# A helical minibinder against an Agenet-like domain

A tryptophan lay at the heart of this site on an Agenet-like domain from Macleaya cordata, with other aromatic rings nearby and acidic side chains around them. The binder was a helical miniprotein of 93 residues.

Target sequence: MEFSRGERVEISIKQKDFYGSYYTGKFLSGVGLNKFLVEYETLRSNRCETSRITDIVDAPNVRPFPPEVKVTDFSLHDIVDAYENDAWWVGTISGIINSTNYYVYFENTGEIFAYPNSDLRVHQELVNGNWVVSHKKGLK

Starting binder: SAWKLRTLAARLLRQAESMGETPDPEQIRAFKERVQRFRAMYSEFEKENPGVADGLEEALREFVEAADSGDLEAYRERQTELAKELADFLEKI

Structure prediction before any mutation:
């Protein structure tokens, strides 16, 4: 995957308790053979710091920022990303409170939290160079 | 890394606040395991940043003990205290 300097990307953190996370950032440069230098969009060193964090990450953990998919409501078992703590977290709709608020189940951690639809997006995966909307997780 | 601790503390705090009055044994076990992983990461952070959250290690330890005890009342009490200490920690980092 090749990126231009300044291109908006997402970084996946492949560490226990962070699986399923996507942090928004910018591609800055290649570093050696299989690593990228990136700058995170919202992460800071501490609560008072305004400077953004840069990081050297494994190239396979970086993807383009996904295209916007406009969705006004969600159905049970839809695969979504929930925005919280500077990242998108992959989960599934596990309950519908109303047309604008949903419960999301996070399989990797067992968490269940409520989110407004403004903090949710359709989950997408990059498959052979094409963005595909993830359909409902198989059967229950 | 301080931002990873901040993220995990925030998620643990929210999970503690969202857990029902009578969580089932698997919920207790899963949350305890997350707390143990956070505790290990916090231990390394504390060595380099002493005094940031004086009560947090004790609250983490007491929570794990309560989670292992099978006493739901003790569990809920220790979870409430842990949430308080996590919130204090988040305000400092």
């Amino acid at each position: 995957m090749e990126f231009s300097r300044g291109e908006r990307v997402e970084i996946s953190i492949k560490q226990k308790d962070f699986y399923g996370s996507y942090y928004t950032g910018k591609f800055l440069s290649g570093v050696g053979l299989n690593k990228f230098l990136v700058e995170y969009e919202t992460l800071r060193s501490n609560r008072c710091e305004t400077s953004r964090i840069t990081d050297i990450v494994d190239a396979p953990n970086v993807r383009p920022f996904p295209p916007e998919v406009k969705v006004t409501d969600f159905s049970l078992h839809d695969i979504v990303d929930a925005y919280e703590n500077d990242a998108w977290w992959v989960g599934t709709i596990s309950g519908i409170i109303n047309s604008t608020n949903y419960y999301v189940y996070f399989e990797n951690t067992g968490e269940i939290f409520a989110y407004p639809n403004s903090d949710l997006r359709v989950h997408q995966e990059l498959v052979n160079g094409n963005w595909v909307v993830s359909h409902k997780k198989g059967l229950k | 890394s301080a931002w990873k601790l901040r993220t995990l503390a925030a998620r643990l705090l929210r999970q503690a606040e969202s857990m029902g009055e009578t969580p089932d044994p698997e919920q207790i076990r899963a949350f305890k395991e997350r707390v143990q992983r956070f505790r290990a990461m916090y231990s390394e952070f504390e060595k380099e940043n002493p005094g940031v959250a004086d009560g947090l290690e004790e609250a983490l330890r007491e929570f794990v003990e309560a989670a292992d005890s099978g006493d739901l009342e003790a569990y809920r009490e220790r979870q409430t205290e842990l949430a308080k200490e996590l919130a204090d920690f988040l305000e400092k980092i």

All structures and changes in binding described here were predicted by computer, and none was observed in an experiment. Each trial applied several replacements to the incumbent, the best design so far, and was compared with it. Names such as W89, that central tryptophan, always denote target residues, while binder residues are given by position.

## Helix 1 and the acidic strands

Trial 1 replaced R to I at position 14, Q to R at 15 and I to E at 93. The arginine had formed a salt bridge with E84, lain against F113 and hydrogen-bonded to the A114 backbone. The glutamine had rested on E111 and F113, and the isoleucine had bonded backbone to backbone with R47. The variant came out far behind in the prediction. Isoleucine at 14 only leaned on E84, and position 93 lost its bond. The new arginine paired with E84 and E111, but apparently could not compensate.

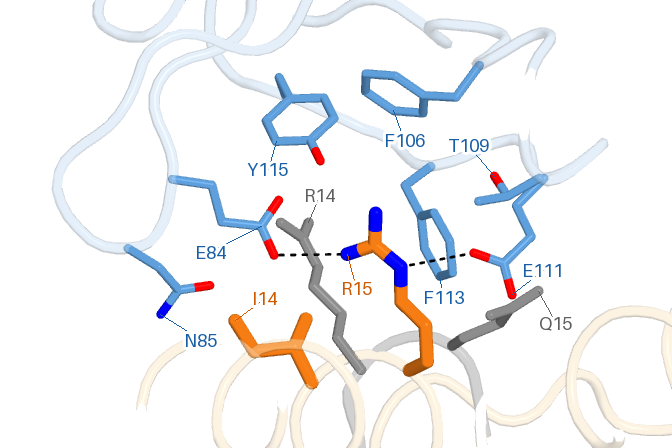
Q to R at 15 and R to I at 14 near E84, E111 and F113, with old side chains gray, new ones orange and target residues blue. These views use one predicted model apiece and draw its polar contacts as dashes; a bond that most other predictions lack is treated as absent in the text.

Trial 2 tried Q to T at position 15, beside E111 and F113, with L to V at 90, which grazed R47, and E to D at 91, whose backbone bonded to it. The ranking was essentially unchanged, and the incumbent stayed. Threonine hydrogen-bonded to E111 and aspartate paired with R47, perhaps offsetting the bonds lost from positions 11 and 14.

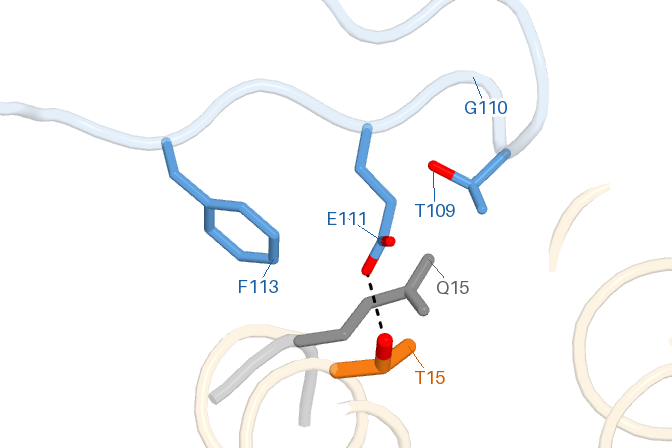
Q to T at 15, with E111 and F113.

Trial 3 combined R to A at position 11, R to I at 37 and K to N at 92. The first arginine had lain on W89 and paired with E111, the second had paired with D17, and the lysine had brushed R47. This design ranked far lower. It docked differently, with the new residues making little or no contact. Arginine can cover an aromatic ring while reaching an acid, so position 11 was a plausible source of the loss.

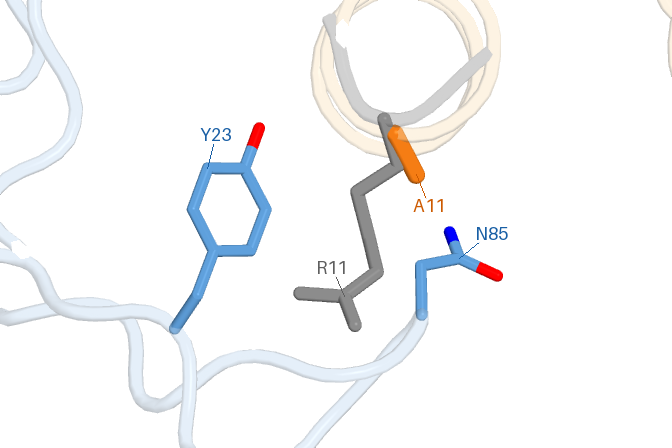
R to A at 11 near Y23 and N85, with the old binder laid onto the new pose.

Trial 4 made A to V at position 10, barely touching N85, R to M at 14, the partner of E84, and E to K at 91, bonded to R47. It came out behind in the prediction. Valine settled against N85 and methionine still covered E84 and F113, but the polar bonds from 14 and 91 disappeared. Packing alone seemed insufficient at 14.

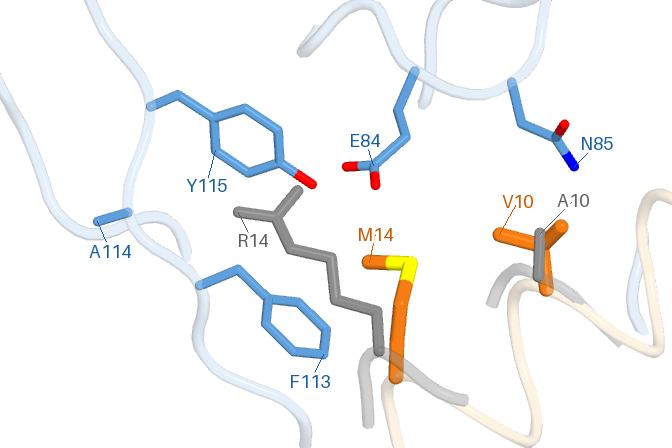
R to M at 14 and A to V at 10, with E84, N85, F113 and A114.

## Helix 2 and its neighbors on helix 1

Trial 5 introduced A to L at position 2, which skimmed S45, A to H at 30, which had no lasting contact, and R to N at 34, which paired with D17 and E111. The variant ranked higher and became the incumbent. Histidine lay against G110, asparagine hydrogen-bonded to the T109 backbone, and leucine made only glancing contact. A close fit to the exposed backbone may have outweighed the surrendered salt bridges, although no replacement was tested alone.

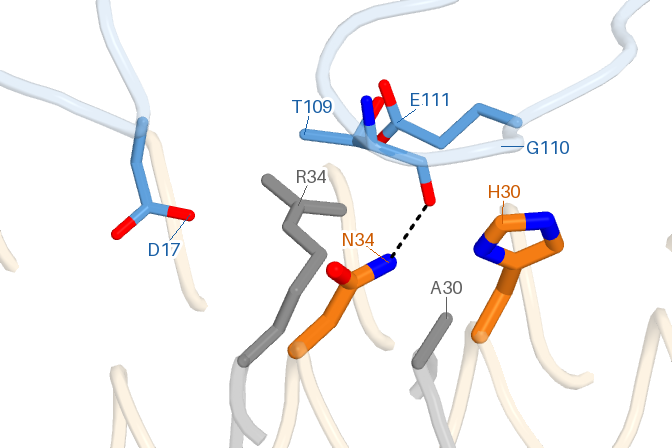
R to N at 34 and A to H at 30, with D17, T109, G110 and E111.

Trial 6 changed T to I at position 7, set against F18 and W89, N to D at 34, bonded to T109, and R to K at 37, paired with D17. It fell far behind in the prediction, and no reliable complex emerged. Isoleucine might have crowded the rings, and aspartate brought negative charge toward an acidic surface, but there were no contacts to check these ideas against.

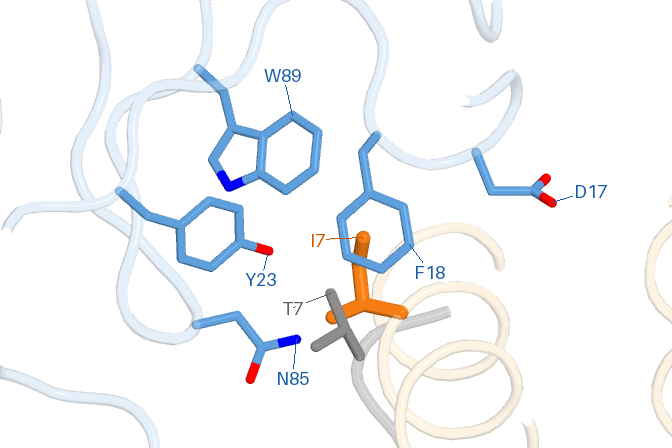
T to I at 7, with F18, Y23 and W89.

Trial 7 took L to I at position 8, against D17 and F18, Q to S at 15, against E111 and F113, and I to T at 93, bonded to R47. It ranked level with the incumbent and was not kept. Isoleucine held the same partners, serine still touched F113, and threonine preserved the backbone bond, which requires no particular side chain.

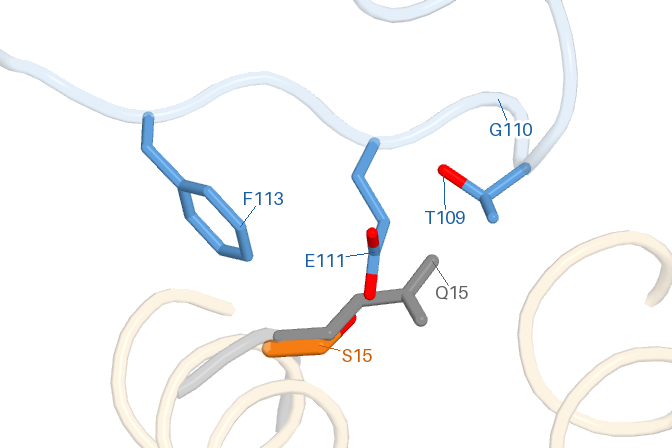
Q to S at 15, with E111 and F113.

Trial 8 brought T to I at position 7, R to N at 14 and Q to L at 15, altering contacts with F18, W89, E84, E111 and F113. The design ranked much lower, with no trustworthy binding mode. Asparagine lacks the reach and charge of arginine, though isoleucine at 7, shared with trial 6, was also suspect.

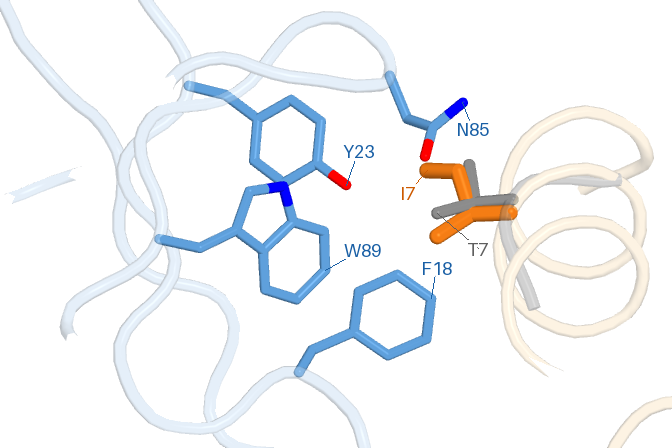
T to I at 7 near F18 and W89, with the variant laid onto the earlier design's pose.

Trial 9 used L to S at position 2, near S45 and N46, Q to R at 15, on E111 and F113, and N to A at 34, bonded to T109. The prediction put it behind. Serine bonded to the S45 backbone and arginine paired with E111, but alanine could not bond to T109, and the histidine at 30 left G110. That suggested the hold of helix 2 mattered more than another salt bridge.

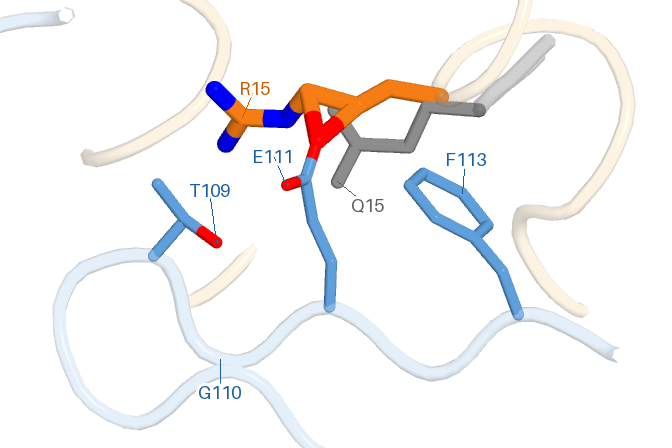
Q to R at 15, with T109, G110, E111 and F113.

## Helix 1 across the aromatic patch

Trial 10 made K to T at position 4, L to F at 8 and Q to R at 15. The lysine had bonded to the target's Q15, the leucine had lain on D17 and F18, and the glutamine on E111 and F113. It ranked far lower. Threonine bonded to D17, phenylalanine moved over to E111 and F113, and arginine paired with E84. Contacts with T109, G110 and A114 vanished, perhaps because the larger ring displaced the helices.

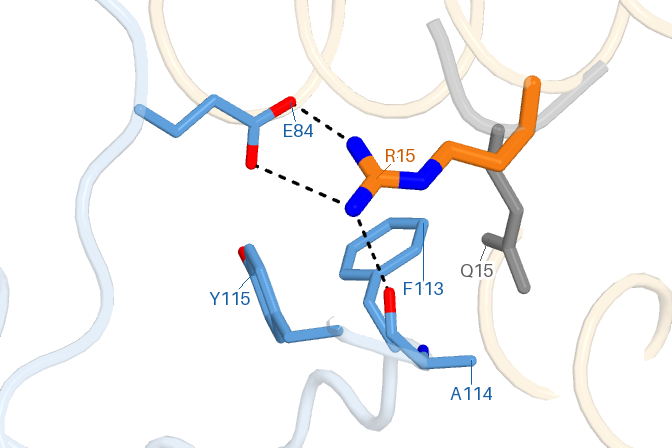
Q to R at 15 near E84 and F113, with the old binder laid onto the new pose.

Trial 11 combined R to I at position 6, by then only brushing R47, L to I at 8, on D17 and F18, and E to K at 91, bonded to R47. It came out well behind in the prediction. Position 8 slipped off F18, position 11 off W89 and position 34 off T109, despite some new contacts elsewhere. Isoleucine at 8 had been tolerated in trial 7, which cast suspicion on the other replacements or the combination.

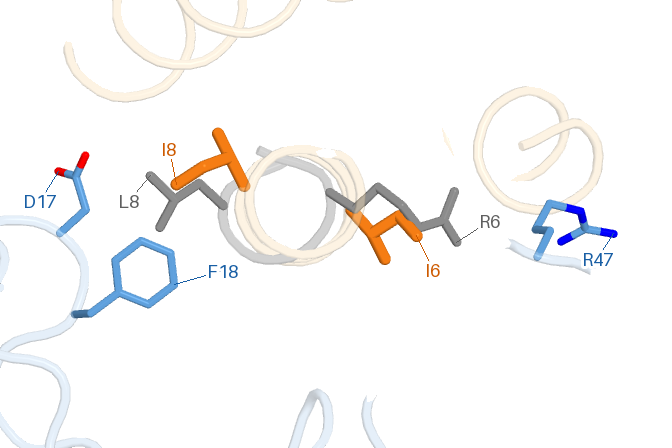
L to I at 8 and R to I at 6, with D17, F18 and R47.

Trial 12 tried W to V at position 3, K to S at 4 and R to Y at 14. The tryptophan had nestled among I13, Y23, L43 and I53, the lysine against the target's Q15 and F18, and the arginine against E84 and F113. The variant ranked far lower and found no dependable placement. Valine was probably too small for that hydrophobic pocket, though the other losses could also have contributed.

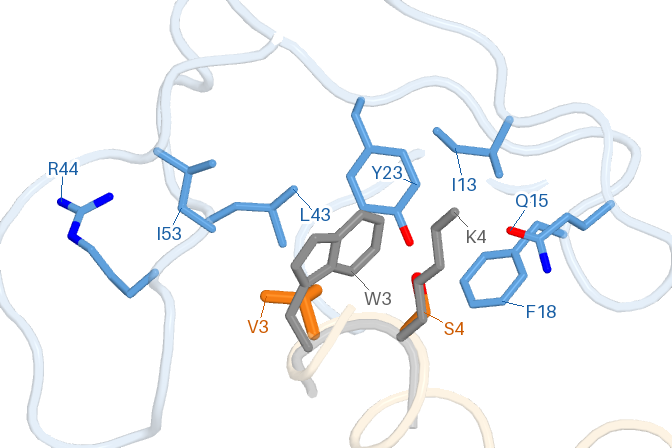
W to V at 3 and K to S at 4 near I13, F18, Y23, L43 and I53, with the variant laid onto the earlier design's pose.

Trial 13 changed K to L at position 4, bonded to the target's Q15, R to E at 14, paired with E84, and E to D at 91, bonded to R47. It finished far behind in the prediction, its docking uncertain. Glutamate at 14 would have faced another negative charge, a likely source of repulsion.

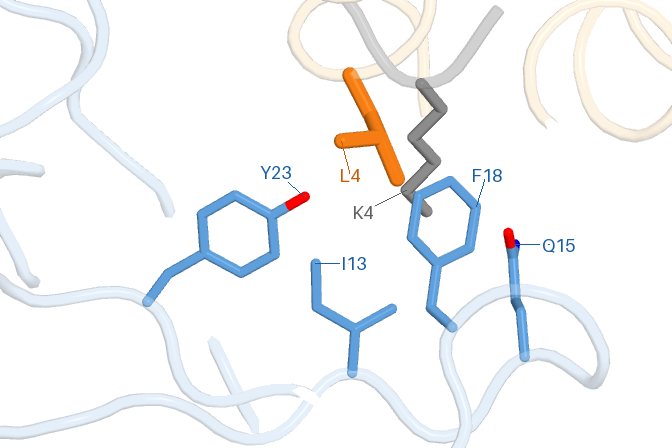
K to L at 4, with the target's I13, Q15, F18 and Y23.

Trial 14 introduced Q to F at position 15 and S to M at 18, both touching F113, with N to D at 34, bonded to T109. It ranked much lower. The binder sat differently, with phenylalanine on Y40 and I53, methionine on I53 and D55, and aspartate paired with R44 but close to D86. The larger hydrophobic side chains may have favored another patch.

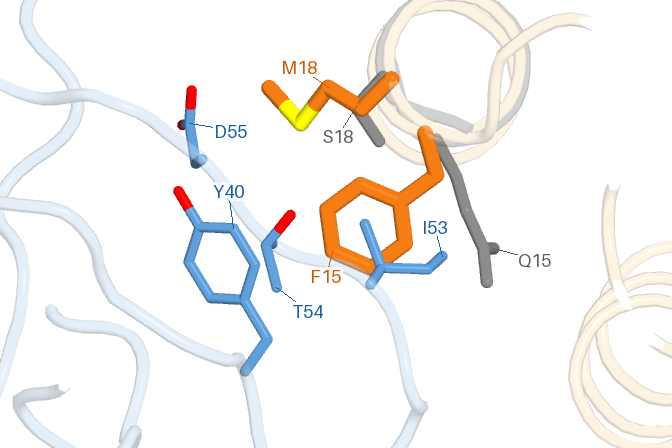
Q to F at 15 and S to M at 18 near Y40, I53 and D55, with the old binder laid onto the new pose.

Trial 15 made L to M at position 8, on D17 and F18, R to Y at 11, on W89 and E111, and K to N at 92, skimming R47. The prediction left it far behind. In a changed orientation, methionine met N85, tyrosine met Y23 and asparagine had no steady partner. As in trial 3, removing the arginine at 11 may have unseated the helix.

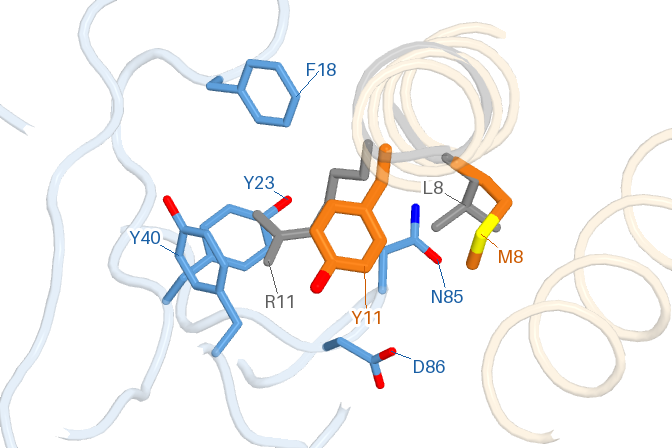
R to Y at 11 and L to M at 8 near Y23 and N85, with the old binder laid onto the new pose.

Trial 16 took L to S at position 8, R to Q at 11 and Q to V at 15, a stripe that had run across F18, W89, E111 and F113. It ranked far lower, without a convincing complex. Giving up both hydrophobic cover and positive charge probably left too little to position the helix.

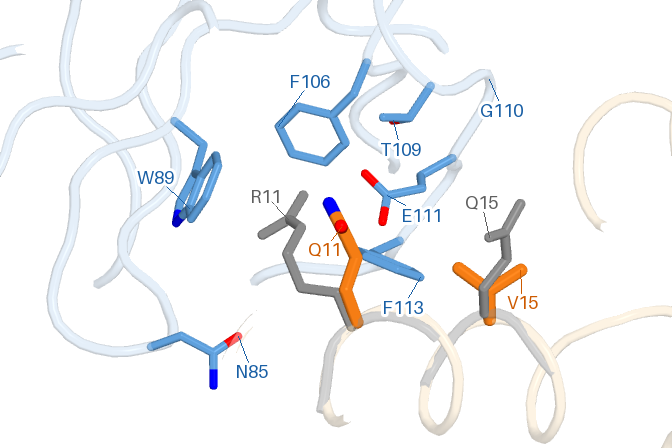
R to Q at 11 and Q to V at 15 near W89, E111 and F113, with the variant laid onto the earlier design's pose.

## The rim of the site and the binder beyond it

Trial 17 combined L to E at position 8, on D17 and F18, N to I at 34, bonded to T109, and L to H at 90, grazing R47. The design came out far behind in the prediction. The binder shifted, glutamate went to N85, isoleucine barely reached I53 and histidine bonded to D17. The tryptophan at 3 lost I13 and L43. Repulsion between the glutamate and D17 may have driven the movement.

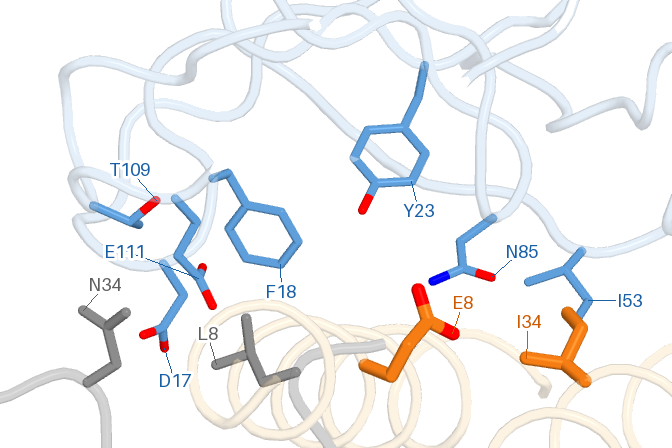
L to E at 8 and N to I at 34, with D17, F18, I53, N85 and T109.

Trial 18 used A to R at position 10, just touching N85, N to S at 34, bonded to T109, and R to I at 37, paired with D17. It ranked far lower. Arginine leaned on N85, serine switched to D17, and isoleucine touched K16 and D17 without a salt bridge. Helix 2 had thus lost its earlier polar anchors, a possible explanation.

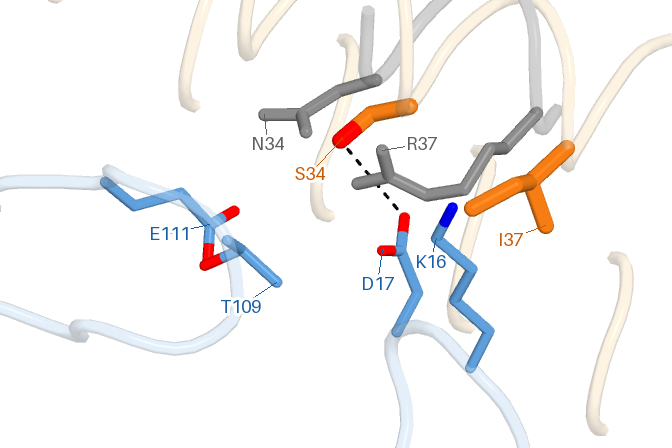
R to I at 37 and N to S at 34, with K16, D17 and T109.

Trial 19 replaced M to Q at position 19, D to P at 54 and E to L at 57, none in steady contact with the target. It came out ahead in the prediction and became the incumbent. The new residues also stayed clear, yet the arginine at 11 gained a salt bridge with E84 and the histidine at 30 reached T109. Proline may have stiffened its loop, but the contacts did not reveal how these replacements acted.

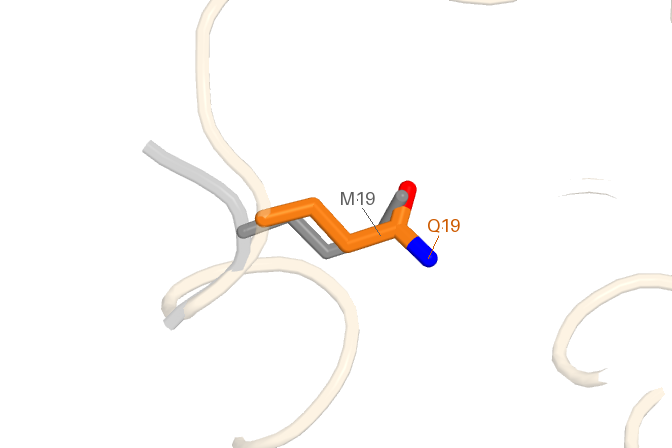
M to Q at 19, with no target residue close enough to be drawn.

## The whole interface

The best design carried the replacements of trials 5 and 19. It ranked higher than the start, and its interface was predicted with confidence.

Final binder: SLWKLRTLAARLLRQAESQGETPDPEQIRHFKENVQRFRAMYSEFEKENPGVAPGLLEALREFVEAADSGDLEAYRERQTELAKELADFLEKI

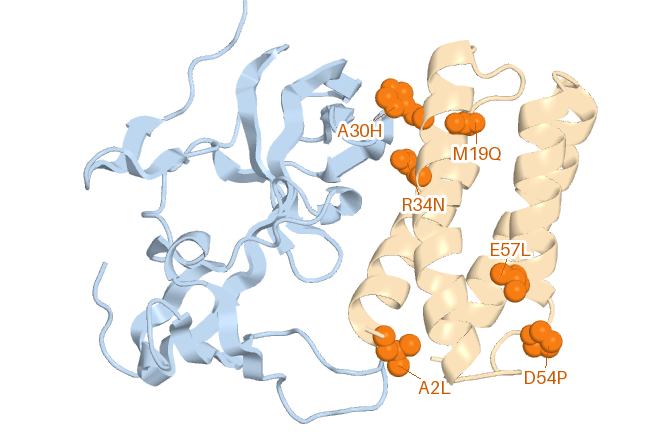
The final complex, with the target pale blue, the binder pale orange and side chains that differ from the start as orange spheres.

The predictions favored keeping the contact face of helix 1: tryptophan at 3 in the pocket of I13, Y23, L43 and I53, lysine at 4 beside the target's Q15, compact threonine at 7 against F18 and W89, and leucine or possibly isoleucine at 8. They favored arginine at both 11 and 14, covering W89 and F113 while pairing with the nearby acids. Position 15 tolerated glutamine, threonine or serine.

On helix 2, they favored histidine at 30 and asparagine at 34 against T109 and G110, with arginine at 37 for D17. The binder's tail held R47 through its backbone, leaving some freedom of side chain.

Designs ranked lower when they lost the arginine at 11, 14 or 37, placed acids at 8, 14 or 34, or put arginine or a hydrophobic residue at 15. Because replacements always came in groups, these preferences remained inferences about predicted binding.